Q: The target is a PadR family transcriptional regulator from Oscillospiraceae, and the binder is a nanobody.

Target: MAIDTFKKGSIEMLTLLIMRETDIYGYQLVHLLKERSKGIITVQEGSLYPLLYRMVDAGYISGRDETVETKFGRRRTRVVYYMEPKGILRLEQLEKEYYEVQEGIENVFRYSQEHRSESSGWTGG

Starting design: EVQLVESGGGLVQPGGSLRLSCAASGFSIEYLNMSWVRQAPGKGLEWVSYIIGIDGDTNYADSVKGRFTISRDNSKNTLYLQMNSLRAEDTASYYCARKASARNRFGVWGQGTLVTVSS

Modelled complex:
Amino acid sequence: MAIDTFKKGSIEMLTLLIMRETDIYGYQLVHLLKERSKGIITVQEGSLYPLLYRMVDAGYISGRDETVETKFGRRRTRVVYYMEPKGILRLEQLEKEYYEVQEGIENVFRYSQEHRSESSGWTGG
Amino acid sequence: EVQLVESGGGLVQPGGSLRLSCAASGFSIEYLNMSWVRQAPGKGLEWVSYIIGIDGDTNYADSVKGRFTISRDNSKNTLYLQMNSLRAEDTASYYCARKASARNRFGVWGQGTLVTVSS
Repeated sequence: MAIDTFKKGSIEMLTLLIMRETDIYGYQLVHLLKERSKGIITVQEGSLYPLLYRMVDAGYISGRDETVETKFGRRRTRVVYYMEPKGILRLEQLEKEYYEVQEGIENVFRYSQEHRSESSGWTGG
Repeated sequence: EVQLVESGGGLVQPGGSLRLSCAASGFSIEYLNMSWVRQAPGKGLEWVSYIIGIDGDTNYADSVKGRFTISRDNSKNTLYLQMNSLRAEDTASYYCARKASARNRFGVWGQGTLVTVSS
């Protein structure tokens, strides 16, 4: 549960990072997240589309229908997603917040390490 | 370094065929959308075709449908354009590119390969 919450908070940021470089289709995003994170970040399609819809509703990205041909010659409609200007600002905000949280976490770790070393002596050395 | 190198262009008679190749280095084409665009002498860029990463779904400009086929070989990291039934109006420099975002901020493009269709 805690790990899943942490991953969800990061997936929006990572999605915008990928969209900064290319328009993407939803299924393509699943593979790119896994490939780019070397397998650490994985998202099921069932979880991804609600996120994409929320990002569209917020104005960070947009969807456009495209008619494409499958490798077997059949036509189908797919939704391509692309980043909006508001999404660029959102990404900057998310990156700033991410690094601020990381800095805070590291400060807590360092405090614990420093005071663990000092408190390991019984006389308060 | 990220690089795309086109090859396979040349002089061909109307009705002939050519296969263009685009070798990619510095990134994998398997998961990315790749495209062919062309520029006729003195004209603007014209989108020709793209292939979607993973699925391999494709799209073509109306001017080339039924005559051109985009494909890729992921093991060779190479994109192809098979051009059949060539016409004089297909004369252009052909470029492969990563299909850029709607903002077109960064397309990785090759230097192109010239196709001349002339009797």

How does the design sit?

A: All structures and binding effects here are computed, not measured, and numbering runs sequentially along each chain. In CDR1, the binder's Tyr31 rests against the target's His31, Leu32 and Glu35, and Asn33 hydrogen-bonds to the target's Asp23 and Gln28. CDR2 lies across the target's Tyr25, Tyr27 and the strand from Glu66 to Thr70, with its aspartates near the target's Arg76 and Arg78. CDR3 reaches the target's Thr22, Pro85 and Ile88. This is the first working design.

Q: Is I54T expected to enhance or reduce affinity?

A: It is expected to reduce it. The binder's Ile54, in CDR2, leans on the target's Tyr27 and His31, while the variant has no reliable pose. Threonine is smaller and more polar, so it probably covers those rings less well.

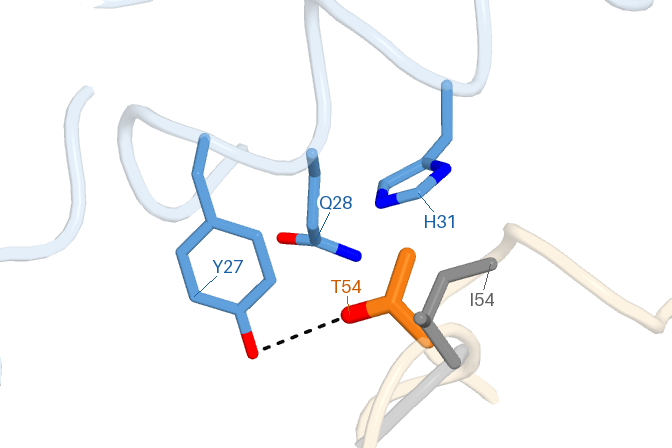
I54T near the target's Tyr27, Gln28 and His31, with the old side chain gray, the new one orange and target residues blue. In every panel, a dashed line is a polar contact in that particular model; the text follows the consensus of the predictions, so the two can differ.

Q: Does D57H/N59S compromise predicted binding relative to the working design?

A: Yes, severely. In CDR2, the binder's Asp57 forms salt bridges with the target's Arg76 and Arg78, and Asn59 bonds to the target's Thr67 backbone. The variant cannot be placed with confidence. Histidine removes the negative charge and serine shortens the reach, but their effects cannot be separated here.

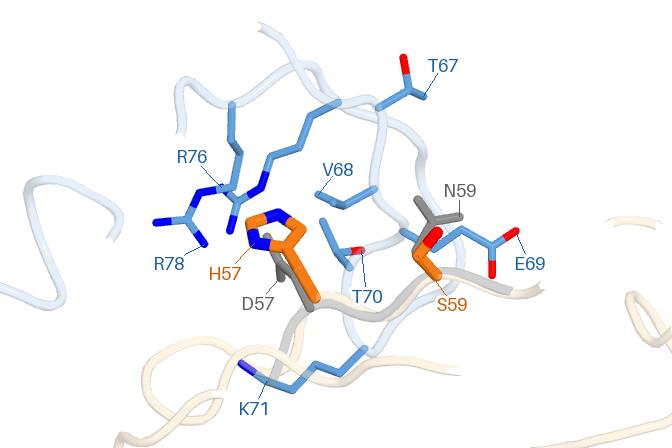
D57H/N59S overlaid on the earlier pose, beside the target's Thr67 to Lys71, Arg76 and Arg78.

Q: True or false: G53D/R103E would boost affinity.

A: False; predicted affinity goes down. The binder's Gly53 in CDR2 grazes the target's Gln28, and Arg103 in CDR3 lies against the target's Pro85 and Ile88. The variant's pose is uncertain, so either crowding at 53 or charge reversal at 103 could be responsible.

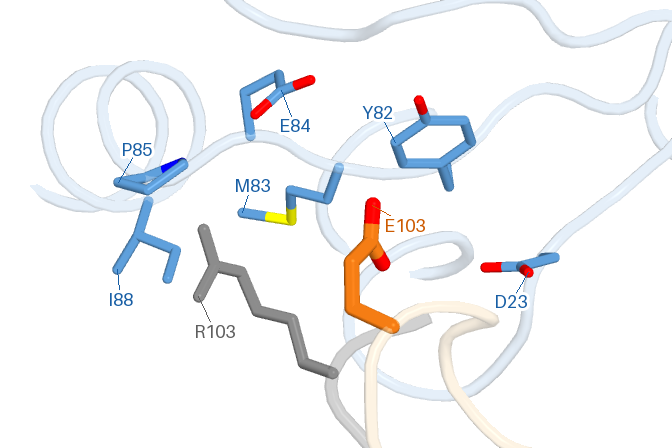
R103E overlaid on the earlier pose, near the target's Tyr82, Glu84, Pro85 and Ile88.

Q: Statement: D55N would impair recognition of the target. True?

A: True, predicted recognition is greatly impaired. The binder's Asp55 makes a salt bridge with the target's Arg78, and with asparagine no dependable pose emerges. The shape hardly changes, which suggests that the charge matters.

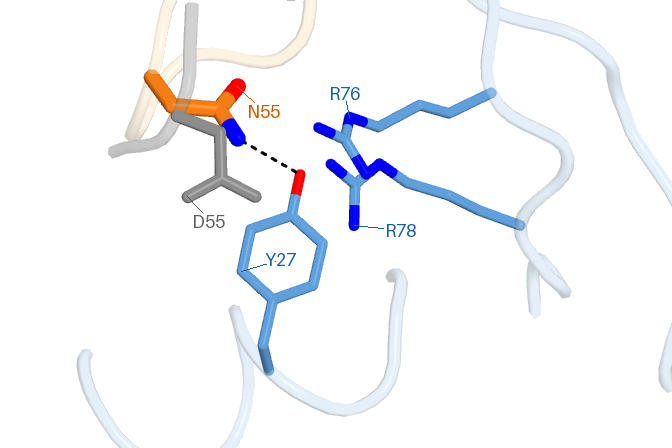
D55N beside the target's Tyr27, Arg76 and Arg78.

Q: Should D55E raise or lower affinity?

A: It is expected to lower it, though less than asparagine does, and the pose is again uncertain. Glutamate keeps the charge but extends it by a carbon. Pairing with the target's Arg78 seems to need aspartate's length too.

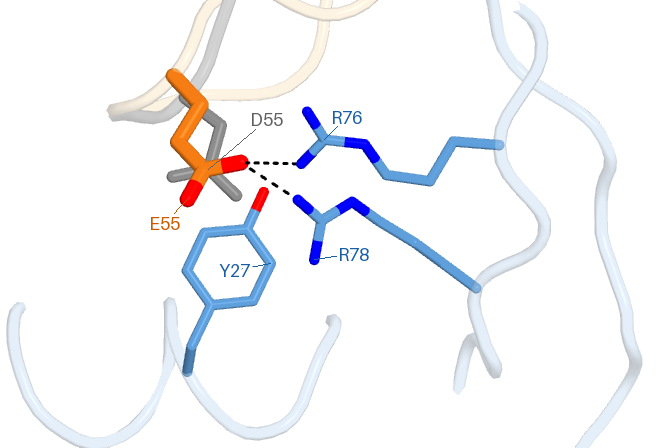
D55E beside the target's Tyr27, Arg76 and Arg78.

Q: Is binding compromised by A100G?

A: No, it is predicted to match the working design. The binder's Ala100, in CDR3, only brushes the target's Asp23. Glycine makes a backbone-to-backbone hydrogen bond there with no evident net gain, so alanine stays.

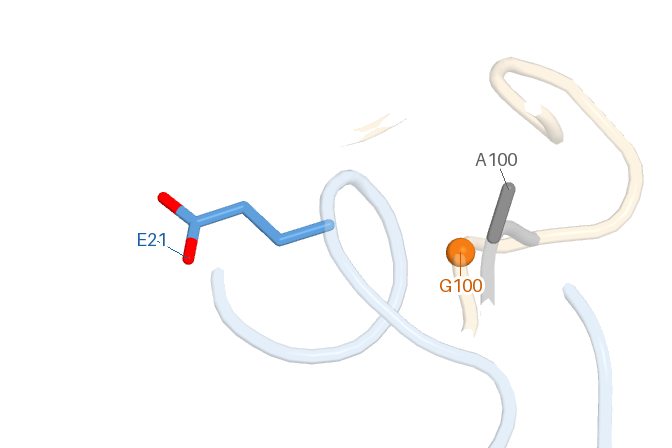
A100G near the target's Glu21.

Q: True or false: S101G would increase affinity.

A: True, computed affinity goes up. The binder's Ser101 sits against the target's Thr22, whereas glycine lightly touches the target's Asp23 and Tyr82. The gains lie elsewhere: the binder's Leu32 meets Thr22, while its Asn33 adds a hydrogen bond to Asp23 and its Lys99 settles against that residue. Glycine's flexibility may let the loops seat better. S101G joins the working design.

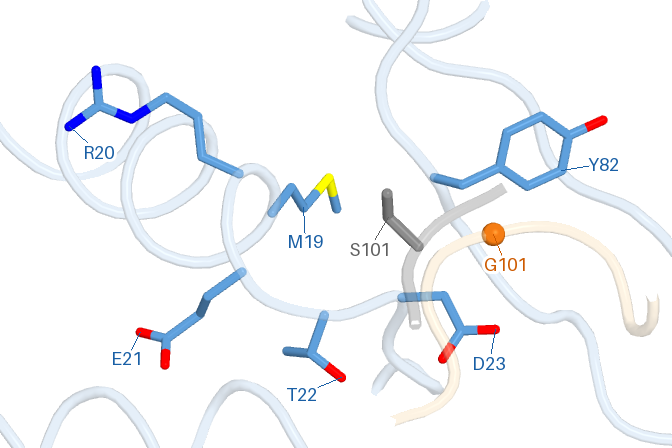
S101G near the target's Thr22, Asp23 and Tyr82.

Q: Statement: A100R would weaken recognition. True?

A: Not true; modelled recognition stays steady. Where the binder's alanine skims the target's Asp23, arginine bonds to the target's Arg20 backbone and lies along Glu21, which the binder's Arg98 now also touches. These contacts bring no clear benefit, and alanine is kept.

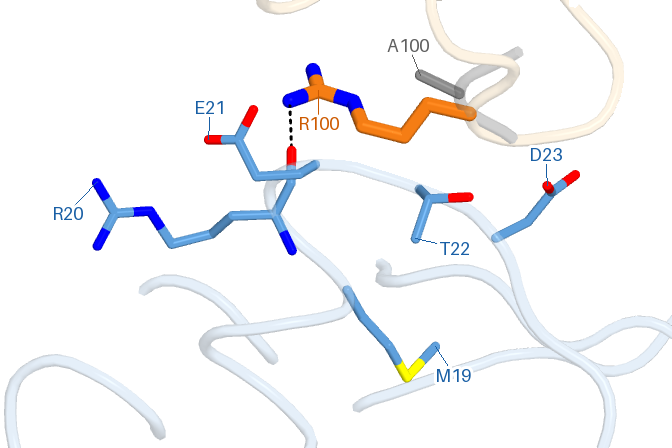
A100R beside the target's Arg20, Glu21 and Asp23.

Q: Is T58D likely to enhance affinity or reduce it?

A: A large reduction is predicted. The binder's Thr58, in CDR2, pairs backbone to backbone with the target's Glu69, and the variant has no trustworthy pose. Aspartate may be repelled by that glutamate, and it suits an extended strand less well than threonine does.

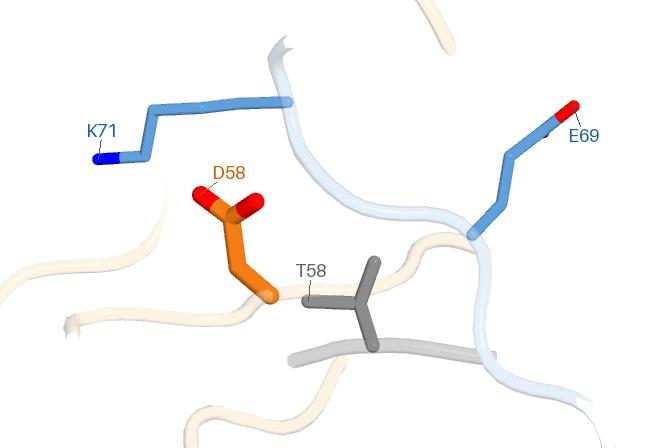
T58D near the target's Glu69 and Lys71.

Q: Does L32Y/I52L compromise binding?

A: No, it is a large predicted improvement. In CDR1, the binder's Leu32 touches the target's Thr22 and Leu32. Tyrosine keeps the Thr22 contact and adds hydrogen bonds to the target's Glu21 and Arg36, as its hydroxyl can both donate and accept. In CDR2, leucine rests on the target's Tyr25 as isoleucine does. The binder's Ala100 gains a backbone bond to the target's Asp23, while its Lys99 loses one to Thr22. Tyrosine looks the likelier contributor, but neither substitution is tested alone. Both are carried forward.

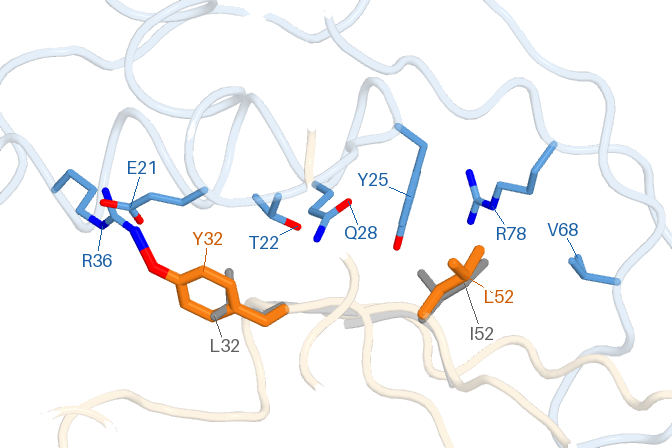
L32Y/I52L among the target's Glu21, Thr22, Tyr25 and Arg36.

Q: True or false: R105K would strengthen binding.

A: False; predicted affinity stays level. Neither residue at this CDR3 position keeps steady contact with the target. The binder's Tyr32 loses its bond to the target's Glu21, apparently at little cost. Arginine remains.

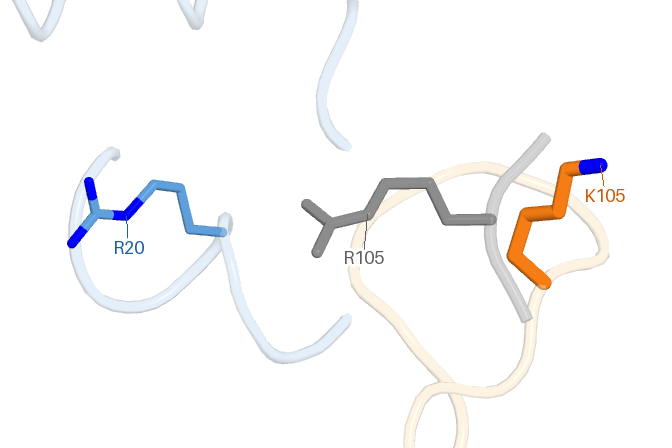
R105K near the target's Arg20.

Q: Statement: D57N would impair recognition. True?

A: True, and the predicted loss is large. The binder's Asp57 lies on the target's Val68 and Thr70 while pairing with Arg76 and Arg78; the variant has no reliable placement. An amide of similar size cannot make salt bridges, so charge is the likely requirement.

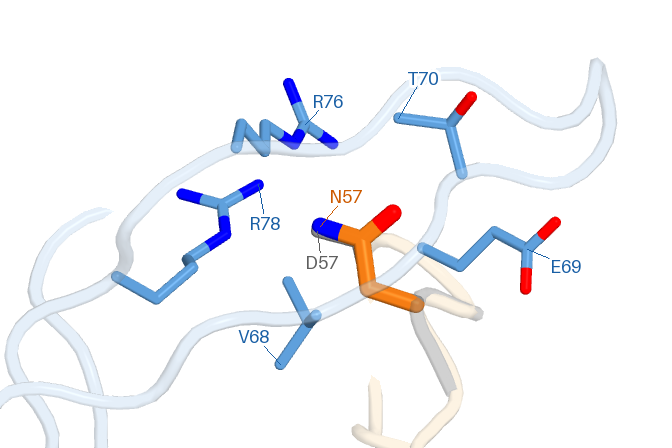
D57N overlaid on the earlier pose, beside the target's Val68, Thr70, Arg76 and Arg78.

Q: Is K99R affinity-enhancing or affinity-reducing?

A: It is expected to be enhancing. The binder's Lys99, in CDR3, forms a salt bridge with the target's Asp23. Arginine keeps that and also reaches the target's Glu66. Its broad charged group seems to bridge the acids well enough to offset the target's nearby Arg64. K99R enters the working design.

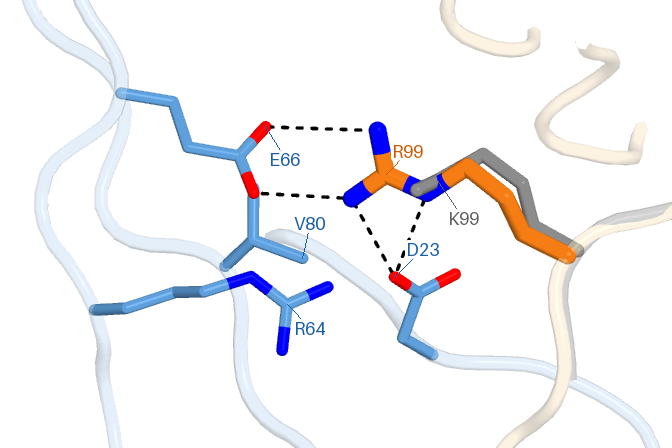
K99R among the target's Asp23, Arg64, Glu66 and Val80.

Q: Does D57T compromise binding?

A: Yes, heavily in the prediction, and the pose becomes uncertain. Threonine's hydroxyl offers hydrogen bonding, but apparently cannot replace the aspartate's charge beside the target's Arg76 and Arg78.

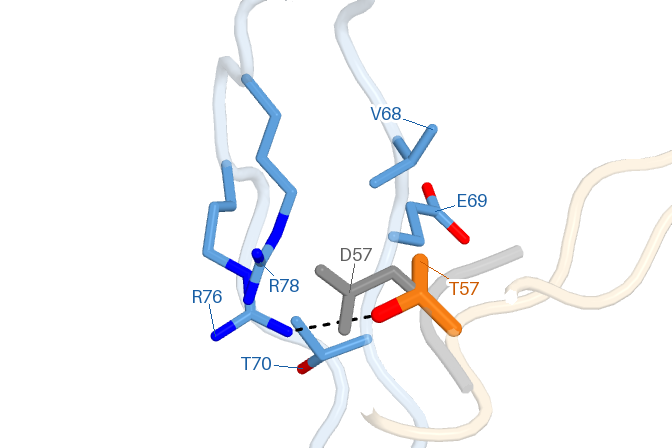
D57T beside the target's Val68, Thr70, Arg76 and Arg78.

Q: True or false: I29L would boost affinity.

A: False; computed affinity is about the same. Neither side chain at this CDR1 position steadily touches the target. The binder's Asp55 loses a hydrogen bond to the target's Tyr25 without evident cost, and isoleucine stays.

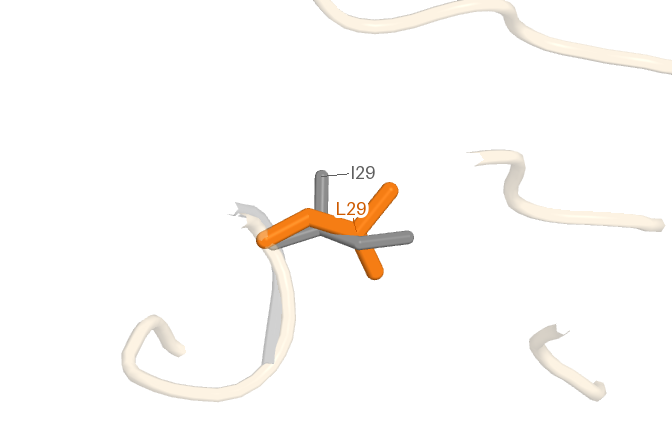
I29L, with no target residue close enough to draw.

Q: Statement: Y31L/Y32R would harm recognition. True?

A: True, predicted recognition suffers greatly. Of the binder's Tyr31 contacts with the target's Gln28, His31, Leu32 and Glu35, leucine retains only Glu35. Arg32 makes a salt bridge with the target's Glu21, but faces the like-charged Arg36, to which tyrosine hydrogen-bonds. The binder's Asn33 also loses its bonds to the target's Asp23, and new ones from the binder's Gly53 and Arg99 do not compensate. Lost packing and repulsion may both contribute.

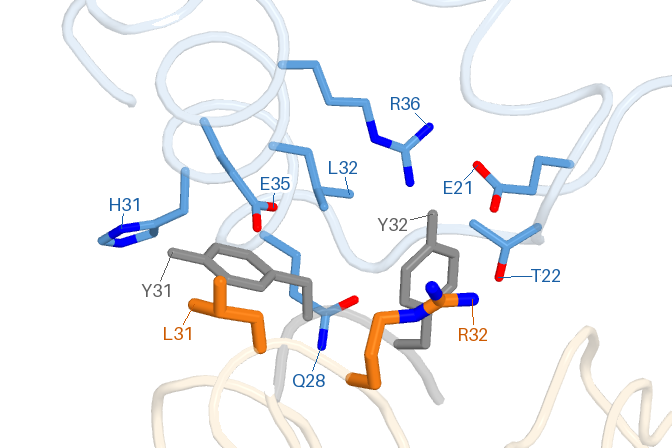
Y31L/Y32R among the target's Glu21, His31, Leu32, Glu35 and Arg36.

Q: Would D57V/T58N raise or lower affinity?

A: It is expected to lower it. Valine gives up the salt bridges to the target's Arg76 and Arg78, merely grazing the latter, and Asn58 loses the backbone pairing with the target's Glu69. The binder's Asp55 also lets go of Arg76. The contacts do not explain why this drop is milder than with the other substitutions at 57 and 58.

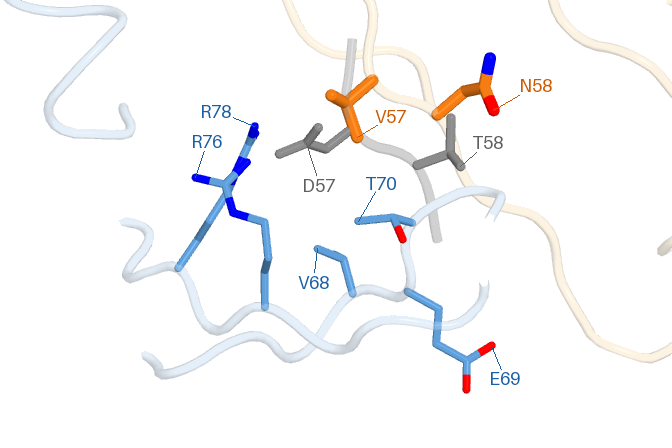
D57V/T58N beside the target's Val68, Glu69, Thr70, Arg76 and Arg78.

Q: Does L52V/G101D compromise binding?

A: Yes, by a wide predicted margin. The binder's Leu52 spans the target's Tyr25 and Arg78, but the shorter valine reaches only Tyr25. Asp101 rests on the target's Tyr82 and loses glycine's backbone bond to the target's Met83. The binder's Ala102 gains contacts, while its Asp55 slips from the target's Tyr27 and Tyr25 backbone. Either substitution could be responsible.

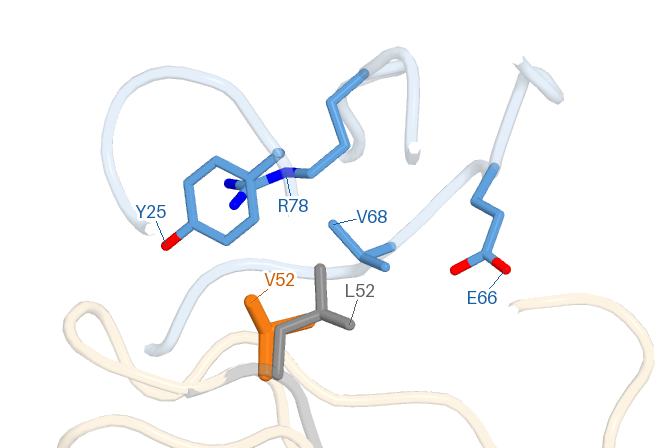
L52V among the target's Tyr25, Glu66, Val68 and Arg78.

Q: Which design comes out best overall?

A: The one carrying L32Y/I52L/K99R/S101G. It is predicted to bind far better than the start, and its modelled interface is confident.

Final design: EVQLVESGGGLVQPGGSLRLSCAASGFSIEYYNMSWVRQAPGKGLEWVSYILGIDGDTNYADSVKGRFTISRDNSKNTLYLQMNSLRAEDTASYYCARRAGARNRFGVWGQGTLVTVSS

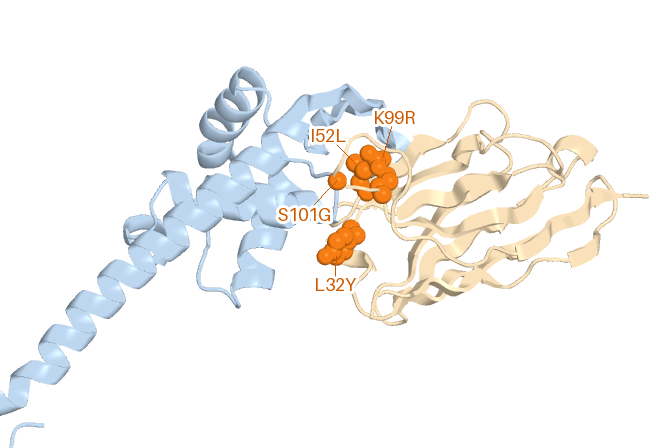
The final complex, with the target pale blue, the binder pale orange and side chains that differ from the start as orange spheres.

Q: What does this target want from a binder?

A: The predictions favor aspartates at binder positions 55 and 57, facing the target's Arg76 and Arg78, and threonine at 58, pairing with the backbone of the target's Glu69. They favor hydrophobic cover of the target's Tyr25 and Tyr27 from Leu52 and Ile54. In CDR1, they favor tyrosines at 31 and 32, against the target's His31 to Arg36 and Glu21, although the evidence for these and for Leu52 comes from paired substitutions. In CDR3, they favor arginine at 99, between the target's Asp23 and Glu66, and glycine at 101.

Binder positions 29, 100 and 105 tolerate the changes tried. The predictions argue against neutralizing either aspartate, lengthening Asp55, making 54 smaller and polar, or putting an acid at 58. More tentatively, they argue against shrinking 31 or 52, a positive charge at 32, and acids at 53, 101 or 103.